# Mutations in an antibody Fv directed at RidA

A glutamate midway along a helix, flanked by aromatic residues on one side and further charged residues on the other, marked the site examined here. The target was the enamine deaminase RidA from Chloroflexota, and the binder was an antibody Fv. All structures and binding effects described here were computed, and none was measured.

Target sequence: MIERINPFSFGAFGHYSQGIKIDLGVKTMVLVAGQLAINEDSSPFAPGDFTAQTHFIFERISTVLEASGATLEDVVKALVFITDASRYKEVSDVRNQYFEKARPASAVVEISDTIIEGCNVEIEVMAMIDNP

Starting Fv: VH: EVQLVESGGGLVQPGGSLRLSCAASGYFFNYHWHNWVRQAPGKGLEWVGRIYPYNGNTQYSGKFKGRFTISADTSKNTAYLQMNSLRAEDTAVYYCARNRDRSIPRRLVWGQGTLVTVSS VL: DIQMTQSPSSLSASVGDRVTITCRSSQSISYDDGTNSLEWYQQKPGKAPKLLIYKASTLQSGVPSRFSGSGSGTDFTLTISSLQPEDFATYYCFQGYSKIFTFGQGTKVEIK

Modelled complex:
């Protein structure tokens, strides 16, 4: 049982889902696609401000998780991509605030660019919730 | 826990001014849109405008003719509604509501409201 | 601004009744991917509004399944399949499609 979760709309994008919800029996797994700090018009939010972009991204992740019946407390794995490793602390400080309780397995990796010029951070997560 | 607490309402004379406050806690104030919505006694909900505290960006309903100004103080996690040249028809409960999401959907989360009465 | 028109303005109903409220926008509030920027709020006297439905048909967490929403483009419907005592309230539609938000004028649901 696989459910596709798409709480946002910014017009047509590629063939992917913002979230995937998979019923595994006693648990449900939620996969959240990499989120970028993009405005409703597809322009970058706050280019160069790693802190603000990371906040933006976590609020988007929270929306996808909620639409899937999960919360940030249910996150078990996070992958964080940044375009400048020297800015790591700005991103990790925000991540640590949102993950105060969840404390997921996490990696932070430097990349050349995200797909959108001006978007300096991209984060994907996986969550697990108990079924009734 | 997440809270929005409005204050600053009360009785004011026609032509007077009043500043309402919306104190926020339990979330990252700078990175959410904050809306002011009013409701006159026995009437419906009327959106006044909104602010994004990170950059101070505002939007207003066209109805208010520039008499109302929305601002935010990020050091106090507080949004403000400055109301000038008040009229009797401005009597209403004023709600602060934040967008749960930065983008779409909006999914407003509301405070309890503060009453403004404009009367002689 | 996008105008939102609700119908009816009020209605009287009994516990157990099926209730239907409509909302029409002055222009399409659908995105290219078919997503509708239409929300439904419930308000009881002396209380702040409460979100019921977003994206026209998605039920907010914690809202009873007797509430449902439908429609697209400009025409939307809120349905309460079997009215309960706690459902007597005023209901508002809301568009978040544009940067300038608007509410419908409200529909008051009263006990017959």
């Amino acid at each position: 049982m696989i459910e596709r979760i798409n709480p946002f709309s910014f017009g047509a994008f590629g063939h992917y889902s913002q979230g995937i919800k998979i019923d595994l029996g006693v648990k449900t797994m939620v996969l959240v696609a990499g989120q970028l700090a993009i405005n409703e018009d597809s322009s970058p939010f706050a280019p160069g401000d790693f802190t603000a972009q990371t906040h933006f991204i976590f609020e988007r992740i929270s929306t996808v998780l909620e639409a899937s019946g999960a919360t940030l407390e249910d996150v078990v794995k996070a992958l964080v991509f940044i375009t400048d490793a020297s800015r790591y602390k700005e991103v990790s400080d925000v991540r640590n605030q949102y993950f105060e309780k969840a404390r997921p397995a996490s990696a932070v990796v430097e990349i050349s660019d995200t797909i959108i010029e001006g978007c300096n951070v991209e984060i994907e997560v996986m969550a697990m919730i108990d079924n009734p | 826990e997440v809270q929005l607490v409005e204050s600053g309402g009360g009785l004011v004379q026609p032509g007077g001014s009043l500043r309402l406050s919306c104190a926020a806690s339990g979330y990252f104030f700078n990175y959410h849109w904050h809306n002011w919505v009013r409701q006159a006694p026995g009437k419906g909900l009327e959106w006044v405008g909104r602010i994004y505290p990170y950059n101070g960006n505002t939007q207003y309903s066209g109805k208010f003719k520039g008499r109302f100004t929305i601002s935010a103080d990020t050091s106090k996690n507080t949004a403000y509604l400055q109301m000038n040249s008040l009229r009797a028809e401005d009597t209403a409960v004023y709600y602060c509501a934040r967008n749960r999401d930065r983008s779409i959907p909006r999914r407003l989360v509301w405070g309890q409201g503060t009453l403004v009465t404009v009367s002689s | 601004d996008i105008q939102m028109t609700q119908s009816p303005s009020s209605l009287s109903a009994s516990v157990g009744d099926r209730v239907t409220i409509t909302c029409r926008s002055s222009q399409s509030i659908s995105y290219d991917d078919g997503t509708n920027s239409l929300e439904w709020y419930q308000q009881k006297p002396g209380k702040a509004p409460k979100l019921l439905i977003y994206k026209a048909s998605t039920l907010q967490s914690g809202v009873p399944s007797r509430f449902s929403g439908s429609g697209s483009g400009t025409d939307f419907t809120l349905t309460i399949s079997s009215l309960q005592p706690e459902d007597f309230a005023t209901y508002y539609c809301f568009q978040g499609y544009s940067k300038i938000f608007t509410f419908g004028q409200g529909t008051k649901v009263e006990i017959k």

Binder residues are labelled HC (heavy chain) or LC (light chain) and are numbered sequentially along each chain. Unlabelled residues, such as that glutamate, E59, belong to the target. Each variant was made from and compared with the incumbent, the best design up to that point.

## HC Y31→F/LC D32→S

HC Y31 in CDR-H1 rested against A52 and H55, while LC D32 in CDR-L1 had no stable contact. Predicted binding was far weaker for this variant. No reliable pose emerged, and the starting contacts did not explain such a cost from losing a hydroxyl and a peripheral charge.

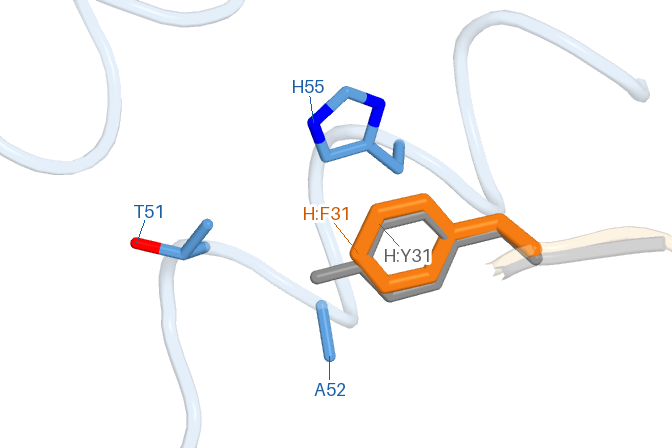
HC Y31→F near T51, A52 and H55, with the old side chain gray, the new one orange and target residues blue. Only one of the repeated predictions is pictured each time, with dashes for its possible hydrogen bonds; the text follows the consensus of the predictions, so the two can differ.

## HC Y52→I/HC R100→L

HC Y52 in CDR-H2 lay against F45, and HC R100 in CDR-H3 formed a salt bridge with E66. The variant underperformed badly in silico and could not be placed with confidence. Aliphatic side chains offer neither a ring nor a positive charge, and either loss could have mattered.

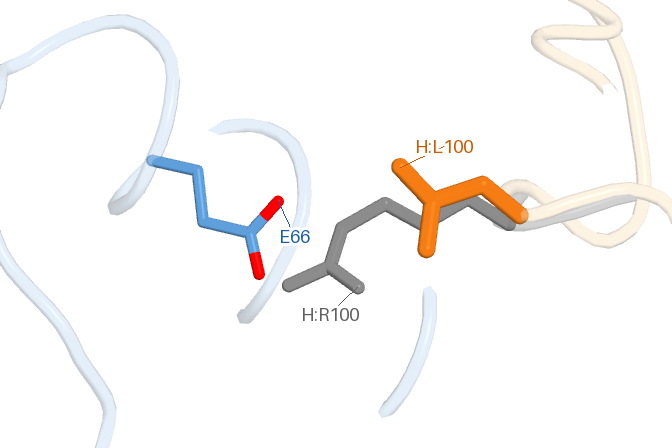
HC R100→L near E66.

## HC R100→G/HC S103→N

HC R100 paired with E66, whereas HC S103 only grazed F8, E40 and R60. These mutations were expected to reduce affinity. The pose was uncertain, but glycine cannot form the salt bridge and may have loosened CDR-H3.

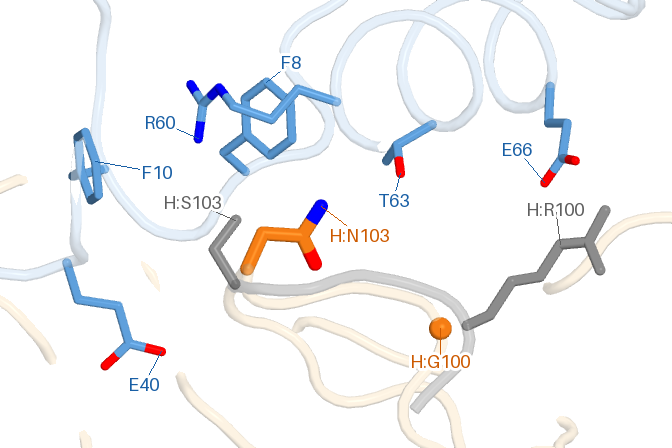
HC R100→G/HC S103→N amid F8, E40, R60 and E66.

## HC H32→Y/HC R102→M

HC H32 in CDR-H1 hydrogen-bonded to E59. HC R102 in CDR-H3 hydrogen-bonded to N39 and leaned on F45 and F56. The modelled interaction got much stronger, and this variant became the incumbent.

HC Y32 preserved the bond to E59, and HC M102 settled against F8, F56 and R60. HC R100 added a salt bridge to E59 and a hydrogen bond to T63, which HC D101 released. A neutral side chain plausibly suited the neighborhood of positively charged R60 better than arginine did, although the two mutations were not separated.

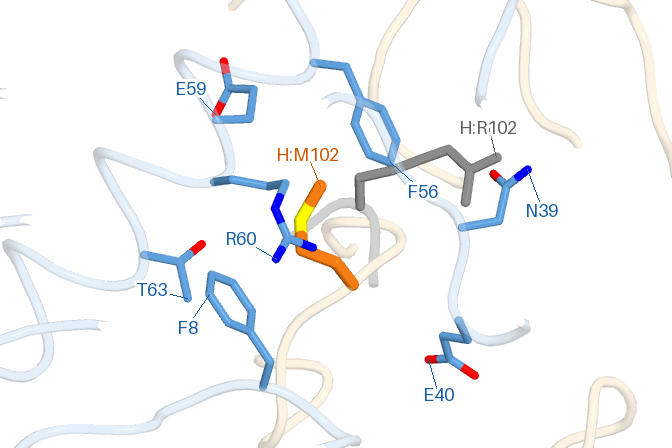
HC R102→M among F8, N39, F56 and R60.

## HC Y32→H/HC M102→Q

HC Y32 bonded to E59, and HC M102 touched F8, F56 and R60. The variant outperformed the incumbent in silico by a wide margin and replaced it.

The restored HC H32 still engaged E59. HC Q102 nestled against F10 and F56, hydrogen-bonded to R60 and the I38 backbone, and used its own backbone to bond with S9. HC I104 gained contact with F8, while the HC R106 salt bridge to E40 and the bonds from HC R100 to T63 and LC K55 to N6 disappeared.

This design differed from the start only by HC R102→Q, which isolated that mutation as the source of the net predicted gain. Glutamine's neutral amide both donates and accepts hydrogen bonds, which probably suited a pocket offering both backbone groups and an arginine.

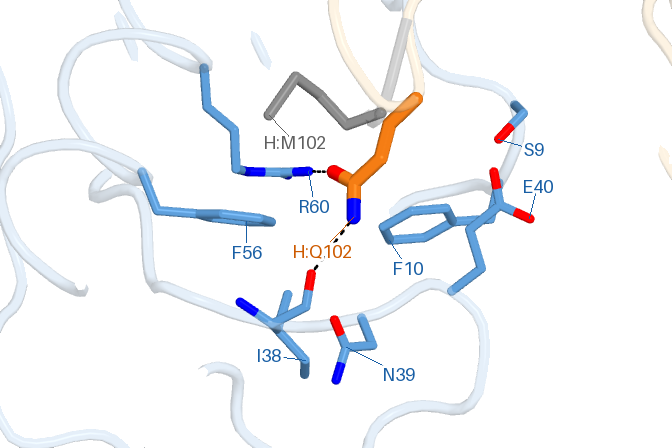
HC M102→Q among S9, F10, I38, F56 and R60.

## HC D101→W/LC Y31→F

HC D101 in CDR-H3 brushed F56, and LC Y31 in CDR-L1 sat against S9. The pair was predicted to impair binding severely. HC W101 packed against F56, LC F31 retained S9, and HC R107 formed a salt bridge with E66, so the contacts did not account for the decline.

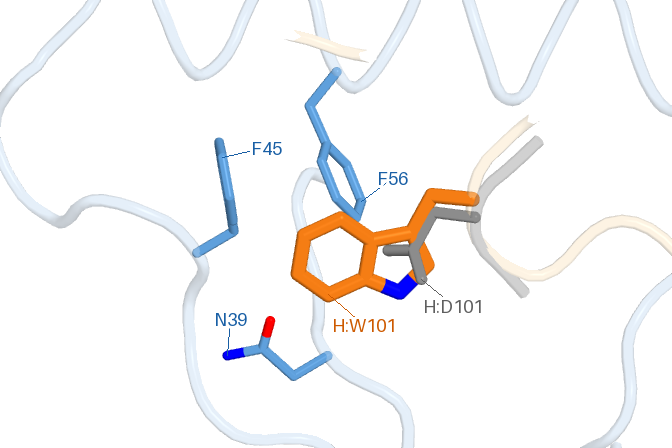
HC D101→W near N39, F45 and F56.

## HC Y31→G/HC D101→E

HC Y31 covered A52 and H55, while HC D101 made only marginal contact with F56. Predicted binding fell sharply, and no dependable pose was found. Glycine would leave the helix patch uncovered, though the longer acid might also have fitted poorly near E59.

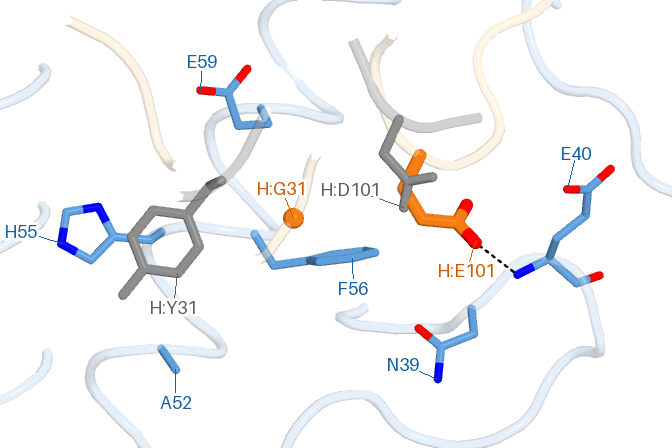
HC Y31→G/HC D101→E near A52, H55, F56 and E59.

## HC Q102→K/HC S103→D

HC Q102 bonded to S9, I38 and R60, and HC S103 lightly touched P7 and T63. The modelled interaction became far weaker. HC K102 still met F10 and F56 but exchanged the glutamine's hydrogen bonds for one to N39. HC D103 bonded to T63, and HC I104 lost its backbone bond with P7. Like the original arginine, lysine cannot accept a hydrogen bond from R60, a likely liability, although the aspartate may have contributed.

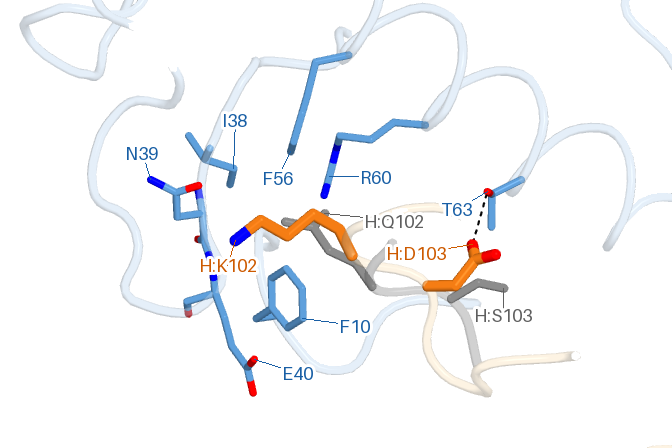
HC Q102→K/HC S103→D among F10, N39, F56, R60 and T63.

## HC Y31→I/HC R100→E

HC Y31 contacted A52 and H55, and HC R100 bridged E59 and E66. A large reduction in affinity was expected. The Fv shifted, with HC I31 meeting F45, H55 and F56, while HC F28 left Q97 and Y98 and HC H32 lost its bond to E59. HC E100 lay close to E66, suggesting repulsion that new salt bridges from HC R106 and HC R107 did not offset.

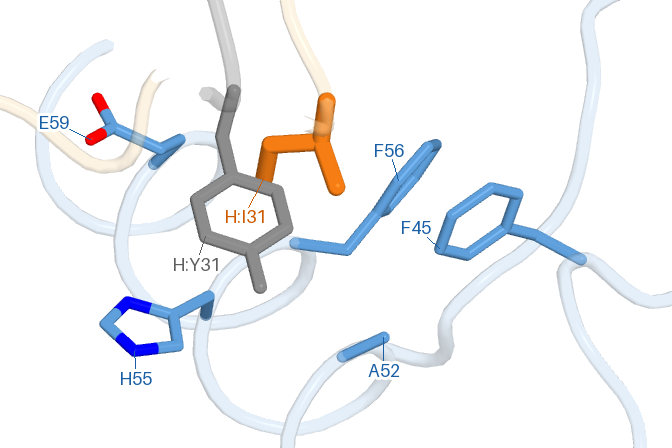
HC Y31→I near F45, A52, H55 and F56.

## HC F28→L/HC Y54→E

HC F28 in CDR-H1 fitted against H55, Q97 and Y98. HC Y54 in CDR-H2 covered F45, A46 and A52 and hydrogen-bonded to D49. In silico, the variant greatly underperformed, with no trustworthy pose. Both rings were gone, and a glutamate would probably have been unwelcome beside D49.

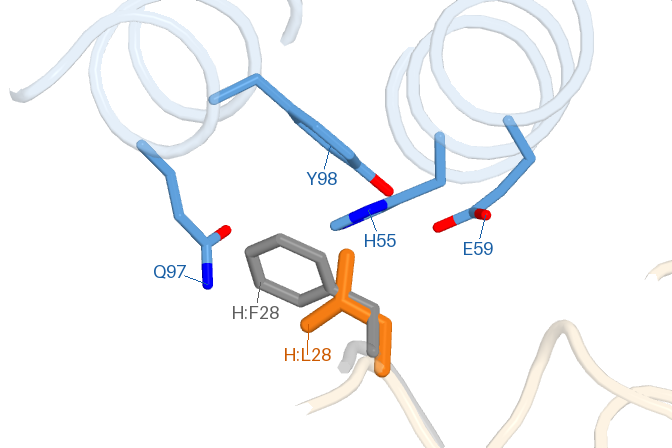
HC F28→L near H55, Q97 and Y98.

## HC Y31→H/HC I104→H

HC Y31 lay on A52 and H55. HC I104 in CDR-H3 packed against F8 and S9 and formed a backbone hydrogen bond with P7. The histidines were predicted to impair binding substantially, and the pose was unresolved. Polar imidazoles may have been poor substitutes for either packing side chain.

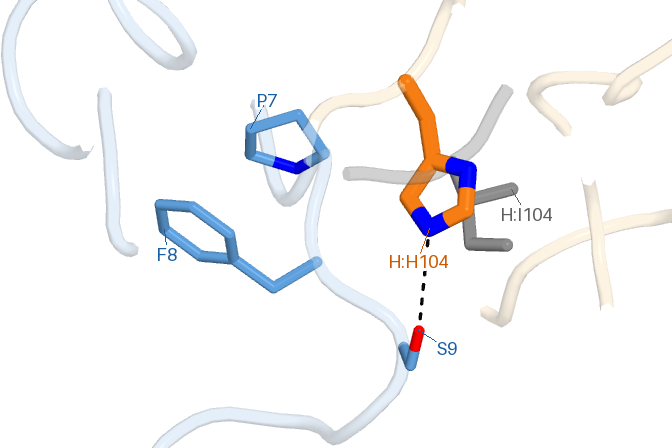
HC I104→H near P7, F8 and S9.

## HC R100→H/HC I104→W

HC R100 paired with E59 and E66, and HC I104 ran alongside P7, F8 and S9. Predicted binding was much weaker. In a displaced pose, HC H100 made only a hydrogen bond to E66, and HC W104 spread over F8, S9 and F10 without the bond to P7. HC Q102 lost S9 and F10. The bulky indole may have dislodged CDR-H3, or the mostly neutral histidine may have failed to anchor it.

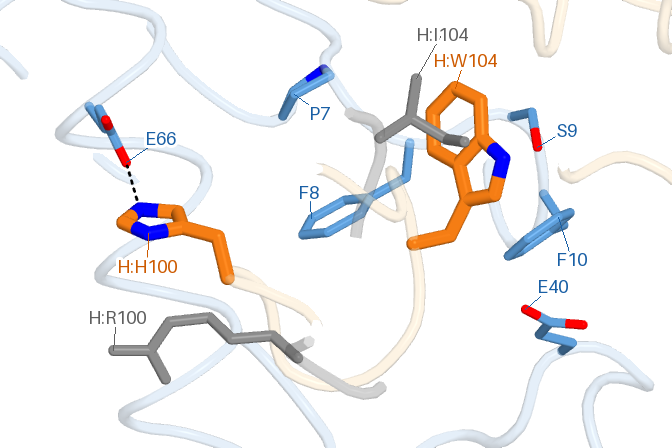
HC R100→H/HC I104→W near P7, F8, F10 and E66, with the old binder laid onto the new pose.

## HC R100→A/LC Y31→N

HC R100 held both helix glutamates, and LC Y31 rested on S9. The modelled interaction weakened considerably. HC A100 had no persistent contact, and LC N31 scarcely reached S9. The pose moved, and HC Q102 again lost S9 and F10, suggesting that its fit depended on support from surrounding residues.

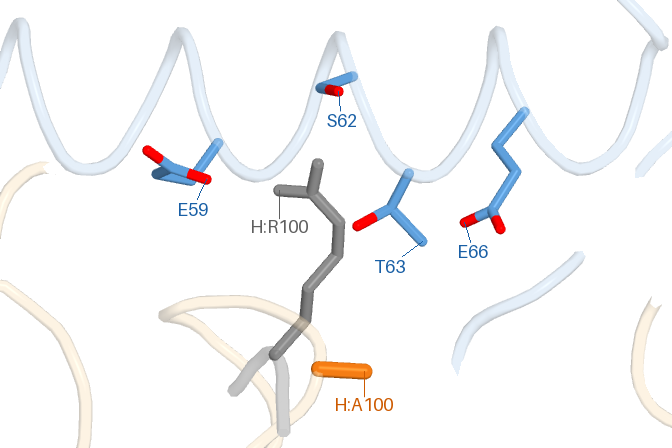
HC R100→A near E59, T63 and E66.

## HC F28→T/HC R100→N

HC F28 contacted H55, Q97 and Y98, while HC R100 engaged E59 and E66. These mutations were expected to reduce affinity greatly. No confident placement was obtained, plausibly because short, neutral side chains could replace neither the ring nor the salt bridges.

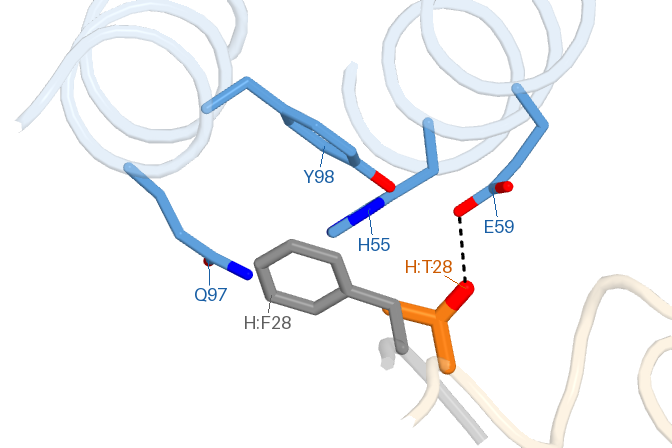
HC F28→T near H55, Q97 and Y98.

## HC Y31→R/LC D33→E

HC Y31 packed against A52 and H55, and LC D33 in CDR-L1 had no lasting contact. The variant fell far short of the incumbent in silico, and its pose was indeterminate. Every replacement of HC Y31 had accompanied a decline, suggesting a specific preference for tyrosine, although none was tested alone.

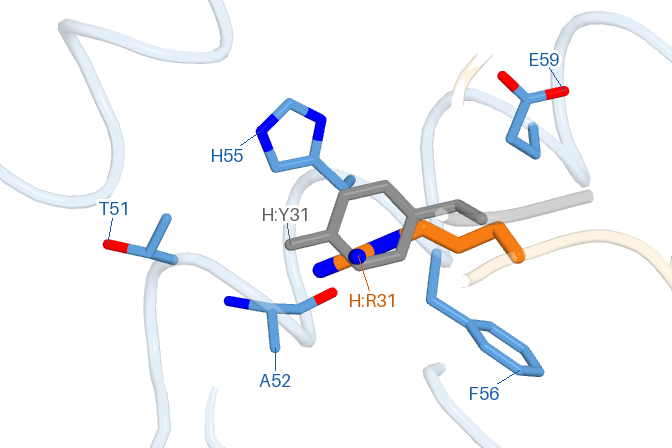
HC Y31→R near A52, H55, F56 and E59.

## The final design

The best design overall carried only HC R102→Q. Its interface was modelled with confidence, and its predicted binding was far stronger than that of the starting Fv.

Final Fv: VH: EVQLVESGGGLVQPGGSLRLSCAASGYFFNYHWHNWVRQAPGKGLEWVGRIYPYNGNTQYSGKFKGRFTISADTSKNTAYLQMNSLRAEDTAVYYCARNRDQSIPRRLVWGQGTLVTVSS VL: DIQMTQSPSSLSASVGDRVTITCRSSQSISYDDGTNSLEWYQQKPGKAPKLLIYKASTLQSGVPSRFSGSGSGTDFTLTISSLQPEDFATYYCFQGYSKIFTFGQGTKVEIK

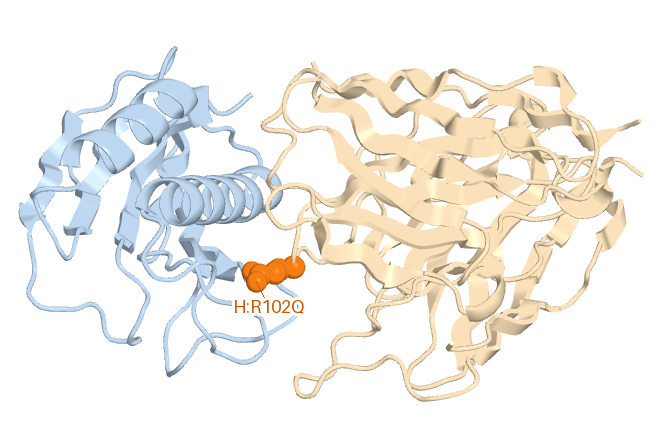
The final complex, with the target pale blue, the binder pale orange and the side chain that differs from the start shown as orange spheres.

## What the target favored

The predictions favored a neutral hydrogen-bonding side chain, glutamine, at HC 102, reaching between F10 and F56 to R60 and the I38 backbone. They also favored arginine at HC 100 for E59 and E66, and isoleucine at HC 104 along the P7–S9 loop. Aromatic residues carried the rest: HC F28 at H55, Q97 and Y98, HC Y31 at A52 and H55, HC Y52 and HC Y54 around F45, and LC Y31 at S9. Both histidine and tyrosine at HC 32 could bond to E59.

The computed outcomes argued against positive charge at HC 102, neutral or acidic residues at HC 100, rings at HC 104, and replacement of the aromatic contacts. Apart from the glutamine, these preferences rested on paired mutations and remained inferences.